The target is cobalt-precorrin-5B C(1)-methyltransferase from Methanosarcina acetivorans: MIDPVNNFKIPEEWIARSGLPREELEKNVASGMIVILSDGSVLKRGYTTGTTASAAAKAAVLSLKKTVDSVSVPTPVGLRAYLEVSKSSPGRAVVKKIPNDHESDVTRGLEFVGEAREAEGISILGGKGIGIVKRDGLQVPKGKPAINPKPMEQIRAAVQEAVEELGLKGAEVTILIPEGERIGKETLNSRIGVEGGISVLGSTGFVEPWNDHLGEMRGDLIRCTDKVVLTTGRIGMKYSHMLFPDYTVVMVGSRISEGLDNASGDIIICGLPGLVLKWGNPKMLEGSGYATVVEMLEKAPEHERLKEAFEMAVEKGKGARIVVIDRDGSVLMDSKSGK

The starting design is a 94-residue minibinder: DDEDEEQVEEIEFSIRHAFNEDDAEEIKFLLRERIQAVARRLGPEEARRLYRRVYFGFNELSSLVENFTEGSIDEIKLLAEAILEIVEDFARDR

The site is rich in loops. Binder helix 2 lies by the target's Gly233, Ser254 and Arg255, helix 3 runs past its His102, Trp210 and Leu201, and helix 4 meets its Leu138, Leu188 and Arg191. Every structure and outcome here is computed, not measured. Each candidate carries mutations to the incumbent, the best binder so far.

## Position 82

Does phenylalanine in place of Ala82 make a better or a worse binder? A worse one, by prediction. Ala82, on helix 4, rests against the target's Arg191, and the mutant cannot be placed reliably. A ring may need more room than this spot offers. The starting design stays.

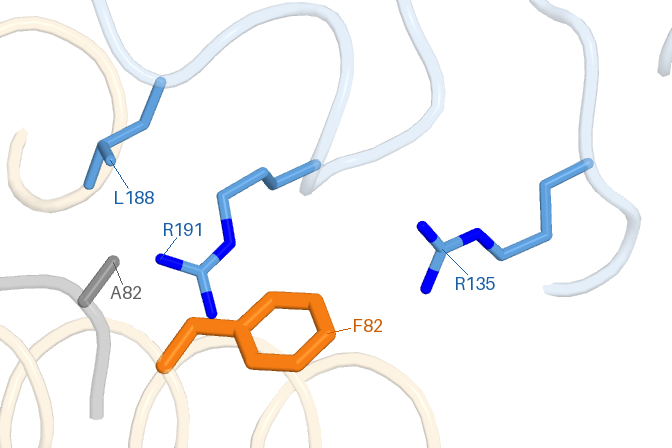
Phenylalanine in place of Ala82 near target Arg135, Leu188 and Arg191, with the old side chain gray, the new orange and target residues blue. In every panel, a dashed line is a polar contact in that particular model; only those that persist from model to model count as bonds in the text.

## Positions 35, 66 and 86

With tyrosine in place of Ile35 and Glu66, and methionine in place of Ile86, is binding tighter? No, it is predicted to be weaker. The original residues touch the target's Trp210, Ser203 and Leu188 respectively, Glu66 with a hydrogen bond. The candidate has no dependable placement, so we cannot assign blame, and we drop it.

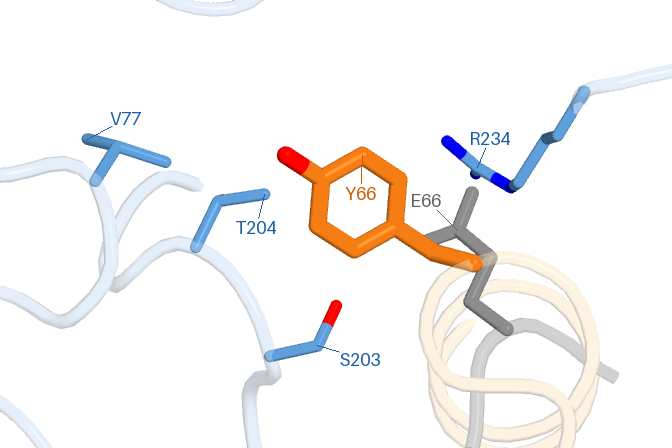
Tyrosine in place of Glu66, with target Ser203, Thr204 and Arg234.

## Positions 29, 33 and 60

What is the verdict on tyrosine in place of Phe29, methionine in place of Glu33 and aspartate in place of Glu60? Unfavorable: weaker predicted binding. Phe29 lies against the target's Arg218, Val252 and Arg255, Glu33 pairs with its Arg218, and Glu60 hydrogen-bonds to its Ser199. Methionine cannot keep a salt bridge, but the new arrangement is too uncertain to confirm a cause. The incumbent stands.

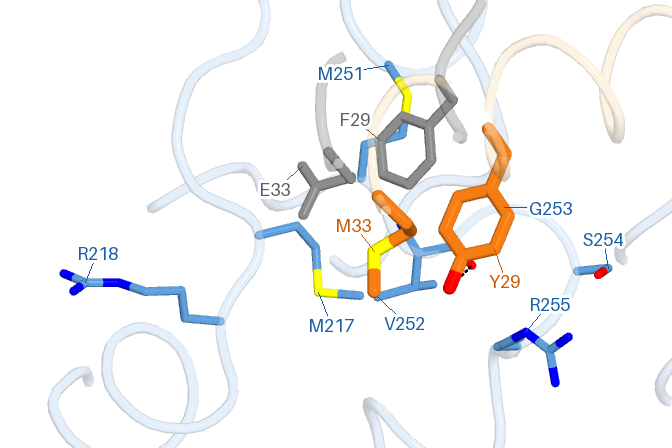
Tyrosine in place of Phe29 and methionine in place of Glu33, with target Arg218, Val252 and Arg255.

## Position 86

Quickly now, does glutamate in place of Ile86 help? Yes, predicted binding goes up. Isoleucine on helix 4 touches only the target's Leu188. Glutamate keeps that contact and adds a salt bridge to target Arg191. Its carbon stem and charged tip seem well suited to a leucine beside an arginine. This becomes the incumbent.

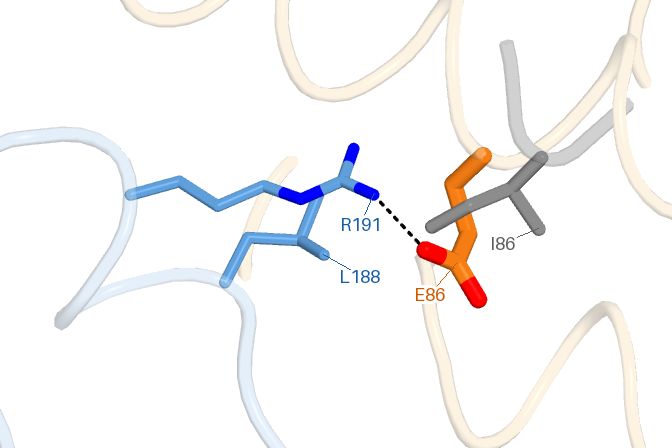
Glutamate in place of Ile86, with target Leu188 and Arg191.

## Positions 13, 53 and 58

Should we expect a boost from tyrosine in place of Phe13 and Phe58, with lysine in place of Arg53? Yes, a boost is predicted. Position 53, on helix 3, trades a hydrogen bond to the backbone of target Glu186 for contact with target Leu188. Position 58 still leans on target Trp210, and 13 makes no lasting contact either way. We cannot credit any one mutation, and all three carry forward.

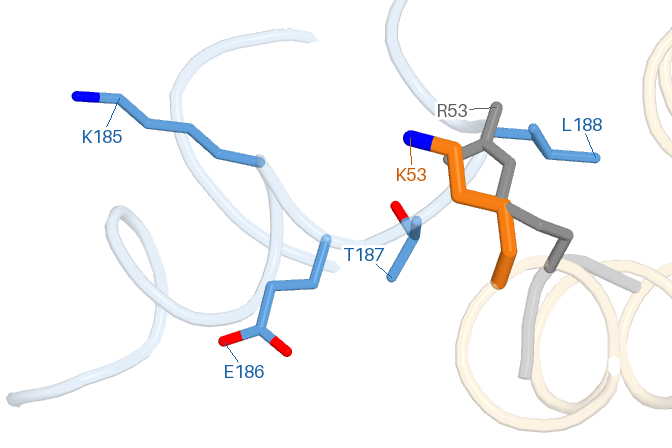
Lysine in place of Arg53, with target Lys185, Glu186, Thr187 and Leu188.

## Position 54

Would you call the binder better or worse with isoleucine in place of Val54? Much worse, in the model. Valine has no consistent target contact, while isoleucine reaches the target's Leu188 and Trp210. Yet binder Tyr51 leaves target His102, and binder Tyr55 loses its hydrogen bond to target Asn100. The extra carbon may unseat helix 3, costing more than it adds. Valine stays.

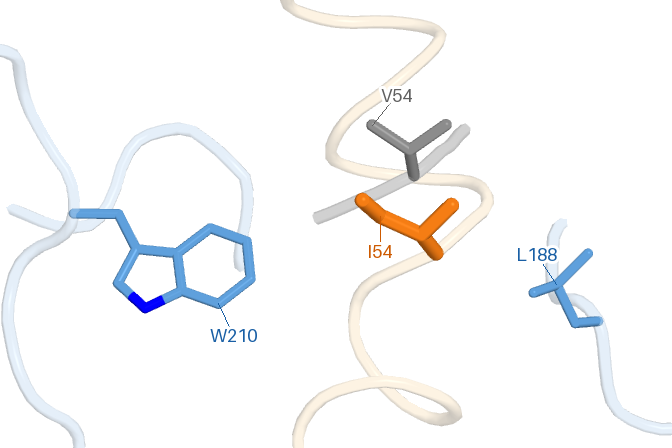
Isoleucine in place of Val54, with target Leu188 and Trp210.

## Positions 52, 55 and 58

Do histidine in place of Arg52, leucine in place of Tyr55 and arginine in place of Tyr58 tighten binding? No, it is predicted to be far weaker. In the incumbent, Arg52 pairs with target Glu186, Tyr55 hydrogen-bonds to target Asn100 and the Glu208 backbone, and both tyrosines touch target Trp210. The candidate finds no trustworthy fit, perhaps because so much of helix 3's face changes together. We discard it.

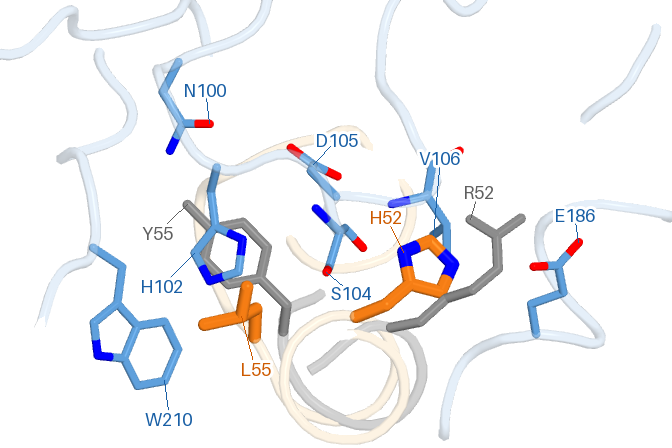
Leucine in place of Tyr55 and histidine in place of Arg52, laid onto the earlier pose, with target Asn100, His102, Glu186 and Trp210.

## Positions 53, 75 and 82

How do we judge glutamate in place of Lys53, aspartate in place of Glu75 and methionine in place of Ala82? Strongly unfavorable: much weaker computed binding. Lys53 meets the target's Leu188, Glu75 its Leu138 and Gln139, and Ala82 its Arg191. The new placement is unreliable. Charge reversal near target Glu186, shorter reach at 75 and renewed bulk at 82 are all suspects. None is kept.

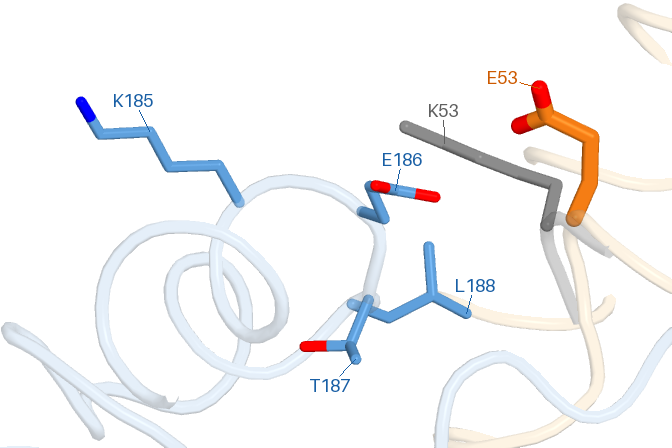
Glutamate in place of Lys53, laid onto the earlier pose, with target Lys185, Glu186, Thr187 and Leu188.

## Position 35

Does tyrosine in place of Ile35, now on its own, improve binding? No, predicted binding is far worse. Both side chains touch the target's Trp210, but with tyrosine the binder shifts, and its Asp22 loses target Thr232 and Leu275. Accommodating the ring plausibly displaces helix 2. Isoleucine remains.

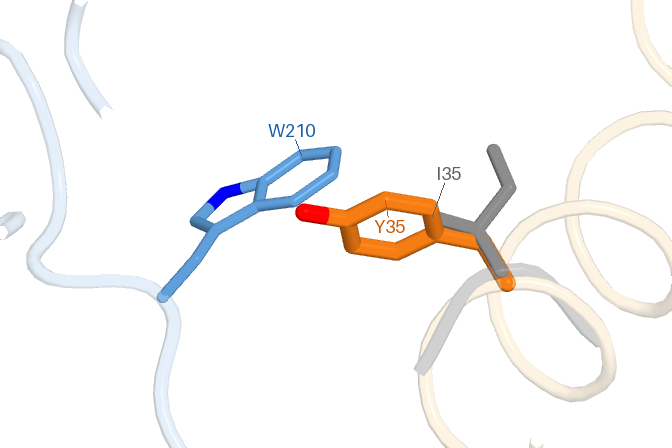
Tyrosine in place of Ile35 beside target Trp210, with the old binder laid onto the new pose.

## Positions 51, 55 and 66

Should we expect a gain from arginine in place of Tyr51, histidine in place of Tyr55 and glutamine in place of Glu66? No, expect a steep decline. Arg51 gains a salt bridge to target Asp212 but gives up target His102. His55 lacks tyrosine's hydrogen bonds to target Asn100 and Glu208, and position 66 moves from target Ser203 to Arg234. A new salt bridge is no guarantee, and the incumbent holds.

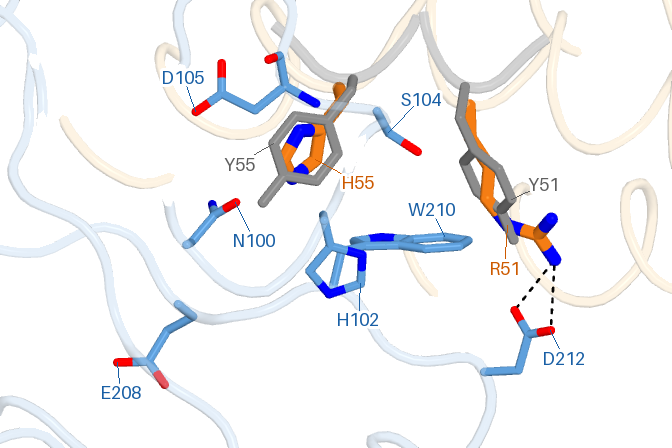
Histidine in place of Tyr55 and arginine in place of Tyr51, with target Asn100, His102, Trp210 and Asp212.

## Position 29

Is the binder better or worse with aspartate in place of Phe29? Better, the prediction says. In the incumbent, this helix 2 ring only grazes the target's Arg218 and Met251. Aspartate hydrogen-bonds to both the side chain and backbone of target Ser254. A short polar group appears to suit this loop better than a loosely held ring, even though binder Glu10 loses its salt bridge to target Arg255. We adopt it.

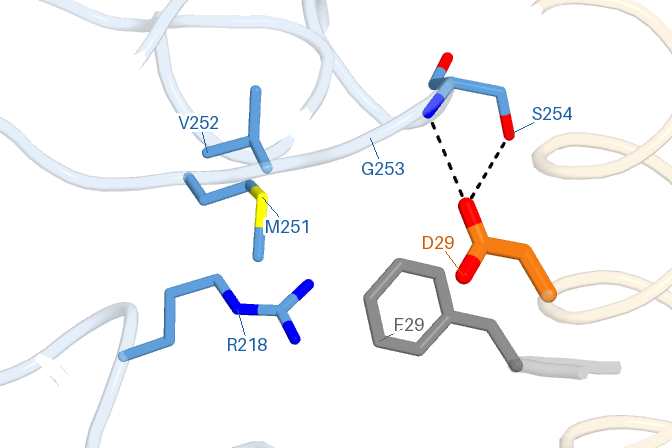
Aspartate in place of Phe29, with target Arg218, Met251 and Ser254.

## Positions 16, 19 and 55

Is binding tighter with lysine in place of Arg16, glutamine in place of Phe19 and histidine in place of Tyr55? No, predicted binding is essentially unchanged. Position 16 still has no stable contact, and 19 still touches target Thr292. His55 keeps target Asp105 and Trp210 while losing tyrosine's hydrogen bonds, so histidine alone is unlikely to explain the earlier decline. The incumbent stays.

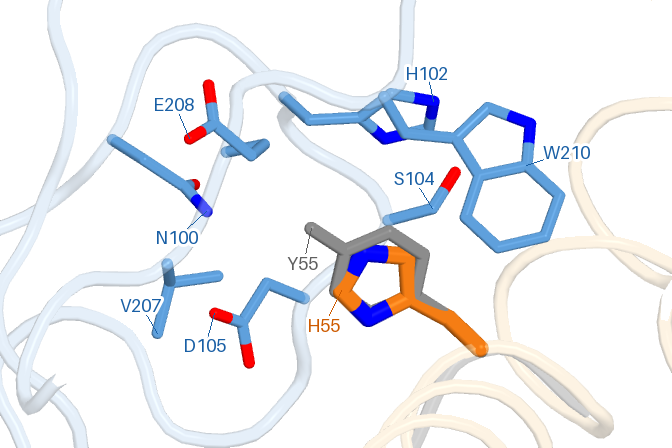
Histidine in place of Tyr55, with target Asn100, Asp105, Glu208 and Trp210.

## Positions 32, 60 and 64

What is the ruling on isoleucine in place of Arg32 and Leu64, with glutamine in place of Glu60? Unfavorable: weaker modelled binding. Ile32 removes a positive charge near target Arg218 but largely loses target Trp210. Gln60 keeps target Leu201 without the hydrogen bond to Ser199, and Ile64 sits more firmly on target Gln139. The losses may outweigh the gains, and we keep none of these mutations.

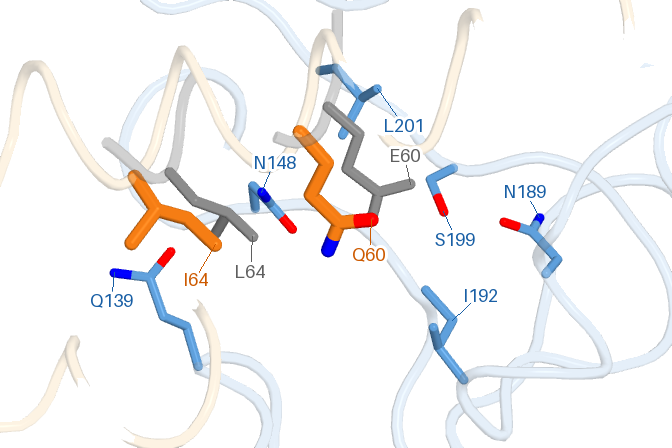
Glutamine in place of Glu60 and isoleucine in place of Leu64, with target Gln139, Ser199 and Leu201.

## Position 86 again

A quick one: does glycine in place of Glu86 help? No, it is predicted to bind worse. Glycine forfeits the salt bridge to target Arg191 and scarcely meets target Leu188. The binder shifts, and its Arg32 and Ile35 leave target Trp210. Glutamate seems to serve as an anchor, and glycine may also loosen the helix. Glu86 stays.

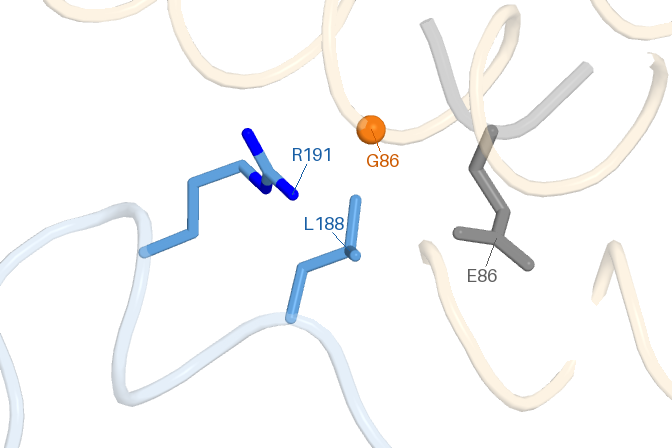
Glycine in place of Glu86, with target Leu188 and Arg191.

## Positions 20, 30 and 52

Should leucine in place of Asn20, aspartate in place of Leu30 and histidine in place of Arg52 boost binding? No, expect a large decline. Leu20 settles against target Thr292 and Val294, and Asp30 pairs with target Arg255, where the old residues made only glancing contact. His52, however, leaves target Ser104 and holds target Glu186 by a hydrogen bond instead of a salt bridge. Both candidates with His52 fare badly, which suggests, without isolating it, that arginine matters. We keep the incumbent.

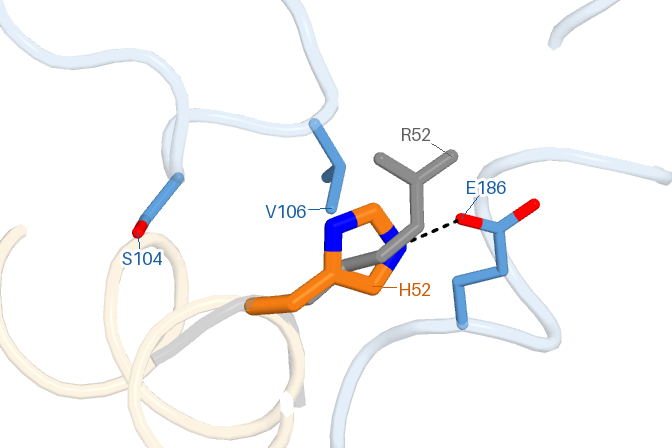
Histidine in place of Arg52, with target Ser104, Val106 and Glu186.

## Positions 25, 51 and 57

Do arginine in place of Glu25 and Tyr51, and asparagine in place of Gly57, make a better or a worse binder? A better one, as computed. Where glutamate only brushes the target, Arg25 hydrogen-bonds to its Thr232 backbone and lies along its Gly233, Gly253 and Leu275. Asn57 turns a position without steady contact into hydrogen bonds with target Asn189 and the Leu188 backbone. Arg51 gives up target His102 and Trp210. The new bonds plausibly outweigh that loss, and all three mutations enter the incumbent.

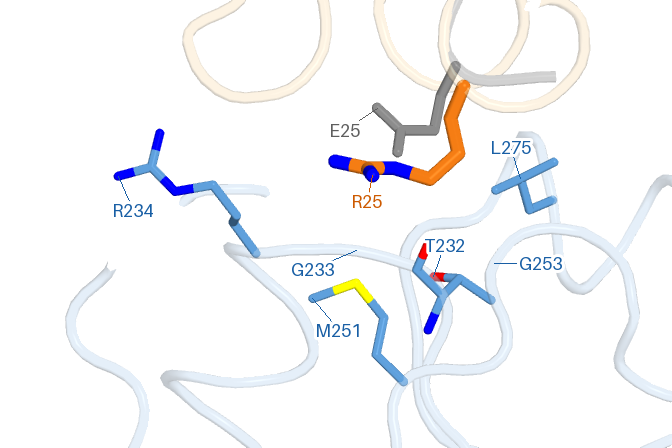
Arginine in place of Glu25, with target Thr232, Gly233, Gly253 and Leu275.

## Positions 55, 60 and 78

Does binding tighten with phenylalanine in place of Tyr55, histidine in place of Glu60 and isoleucine in place of Leu78? No, the prediction is about the same. Phe55 loses the hydrogen bonds to target Asn100 and Glu208 but adds contact with target Val207 and Trp210. His60 keeps target Leu201 and drops glutamate's bond to Asn148, while Ile78 extends to target Arg135 and Ile192. Added packing may offset the lost bonds. The incumbent is retained.

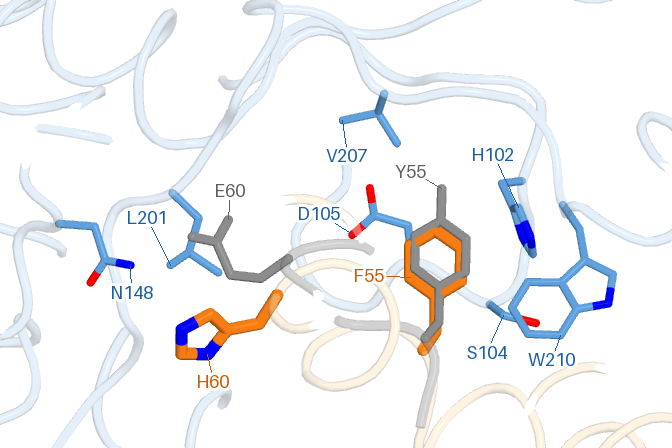
Phenylalanine in place of Tyr55 and histidine in place of Glu60, with target His102, Asn148, Leu201 and Trp210.

## What the target asks for

The best design carries Tyr13, Arg25, Asp29, Arg51, Lys53, Asn57, Tyr58 and Glu86. It is predicted to bind far better than the start, with a confidently modelled interface: DDEDEEQVEEIEYSIRHAFNEDDAREIKDLLRERIQAVARRLGPEEARRLRRKVYFNYNELSSLVENFTEGSIDEIKLLAEAILEEVEDFARDR

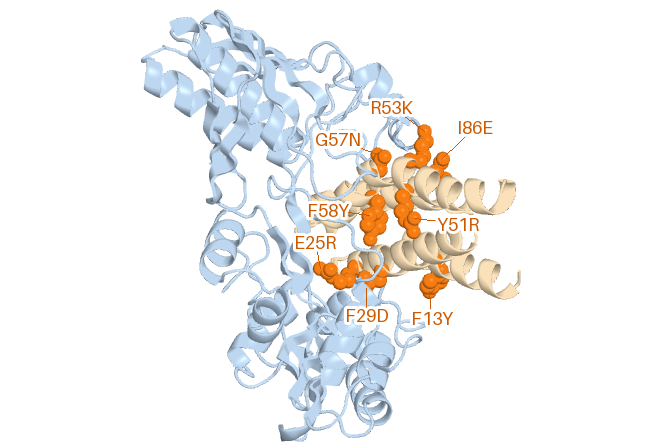
The final complex, with the target pale blue, the binder pale orange and side chains that differ from the start as orange spheres.

On binder helix 2, the predictions favor polar groups that reach the target's backbone: a short acid at 29 for Ser254 and, less certainly, arginine at 25 for Thr232. On helix 4, they favor glutamate at 86, spanning target Leu188 and Arg191, while Glu75 holds target Gln139.

On helix 3, they favor arginine at 52 for target Glu186, lysine at 53 and asparagine at 57 around target Leu188, and a ring at 55, whose hydroxyl seems dispensable. These preferences all come from combined mutations. Binder Phe56, never varied, rests against target Thr187 and Leu201.

The predictions argue against extra bulk at binder positions 35, 54 and 82, and against glycine at 86. A new contact appears to help only when the rest of the binder stays well seated.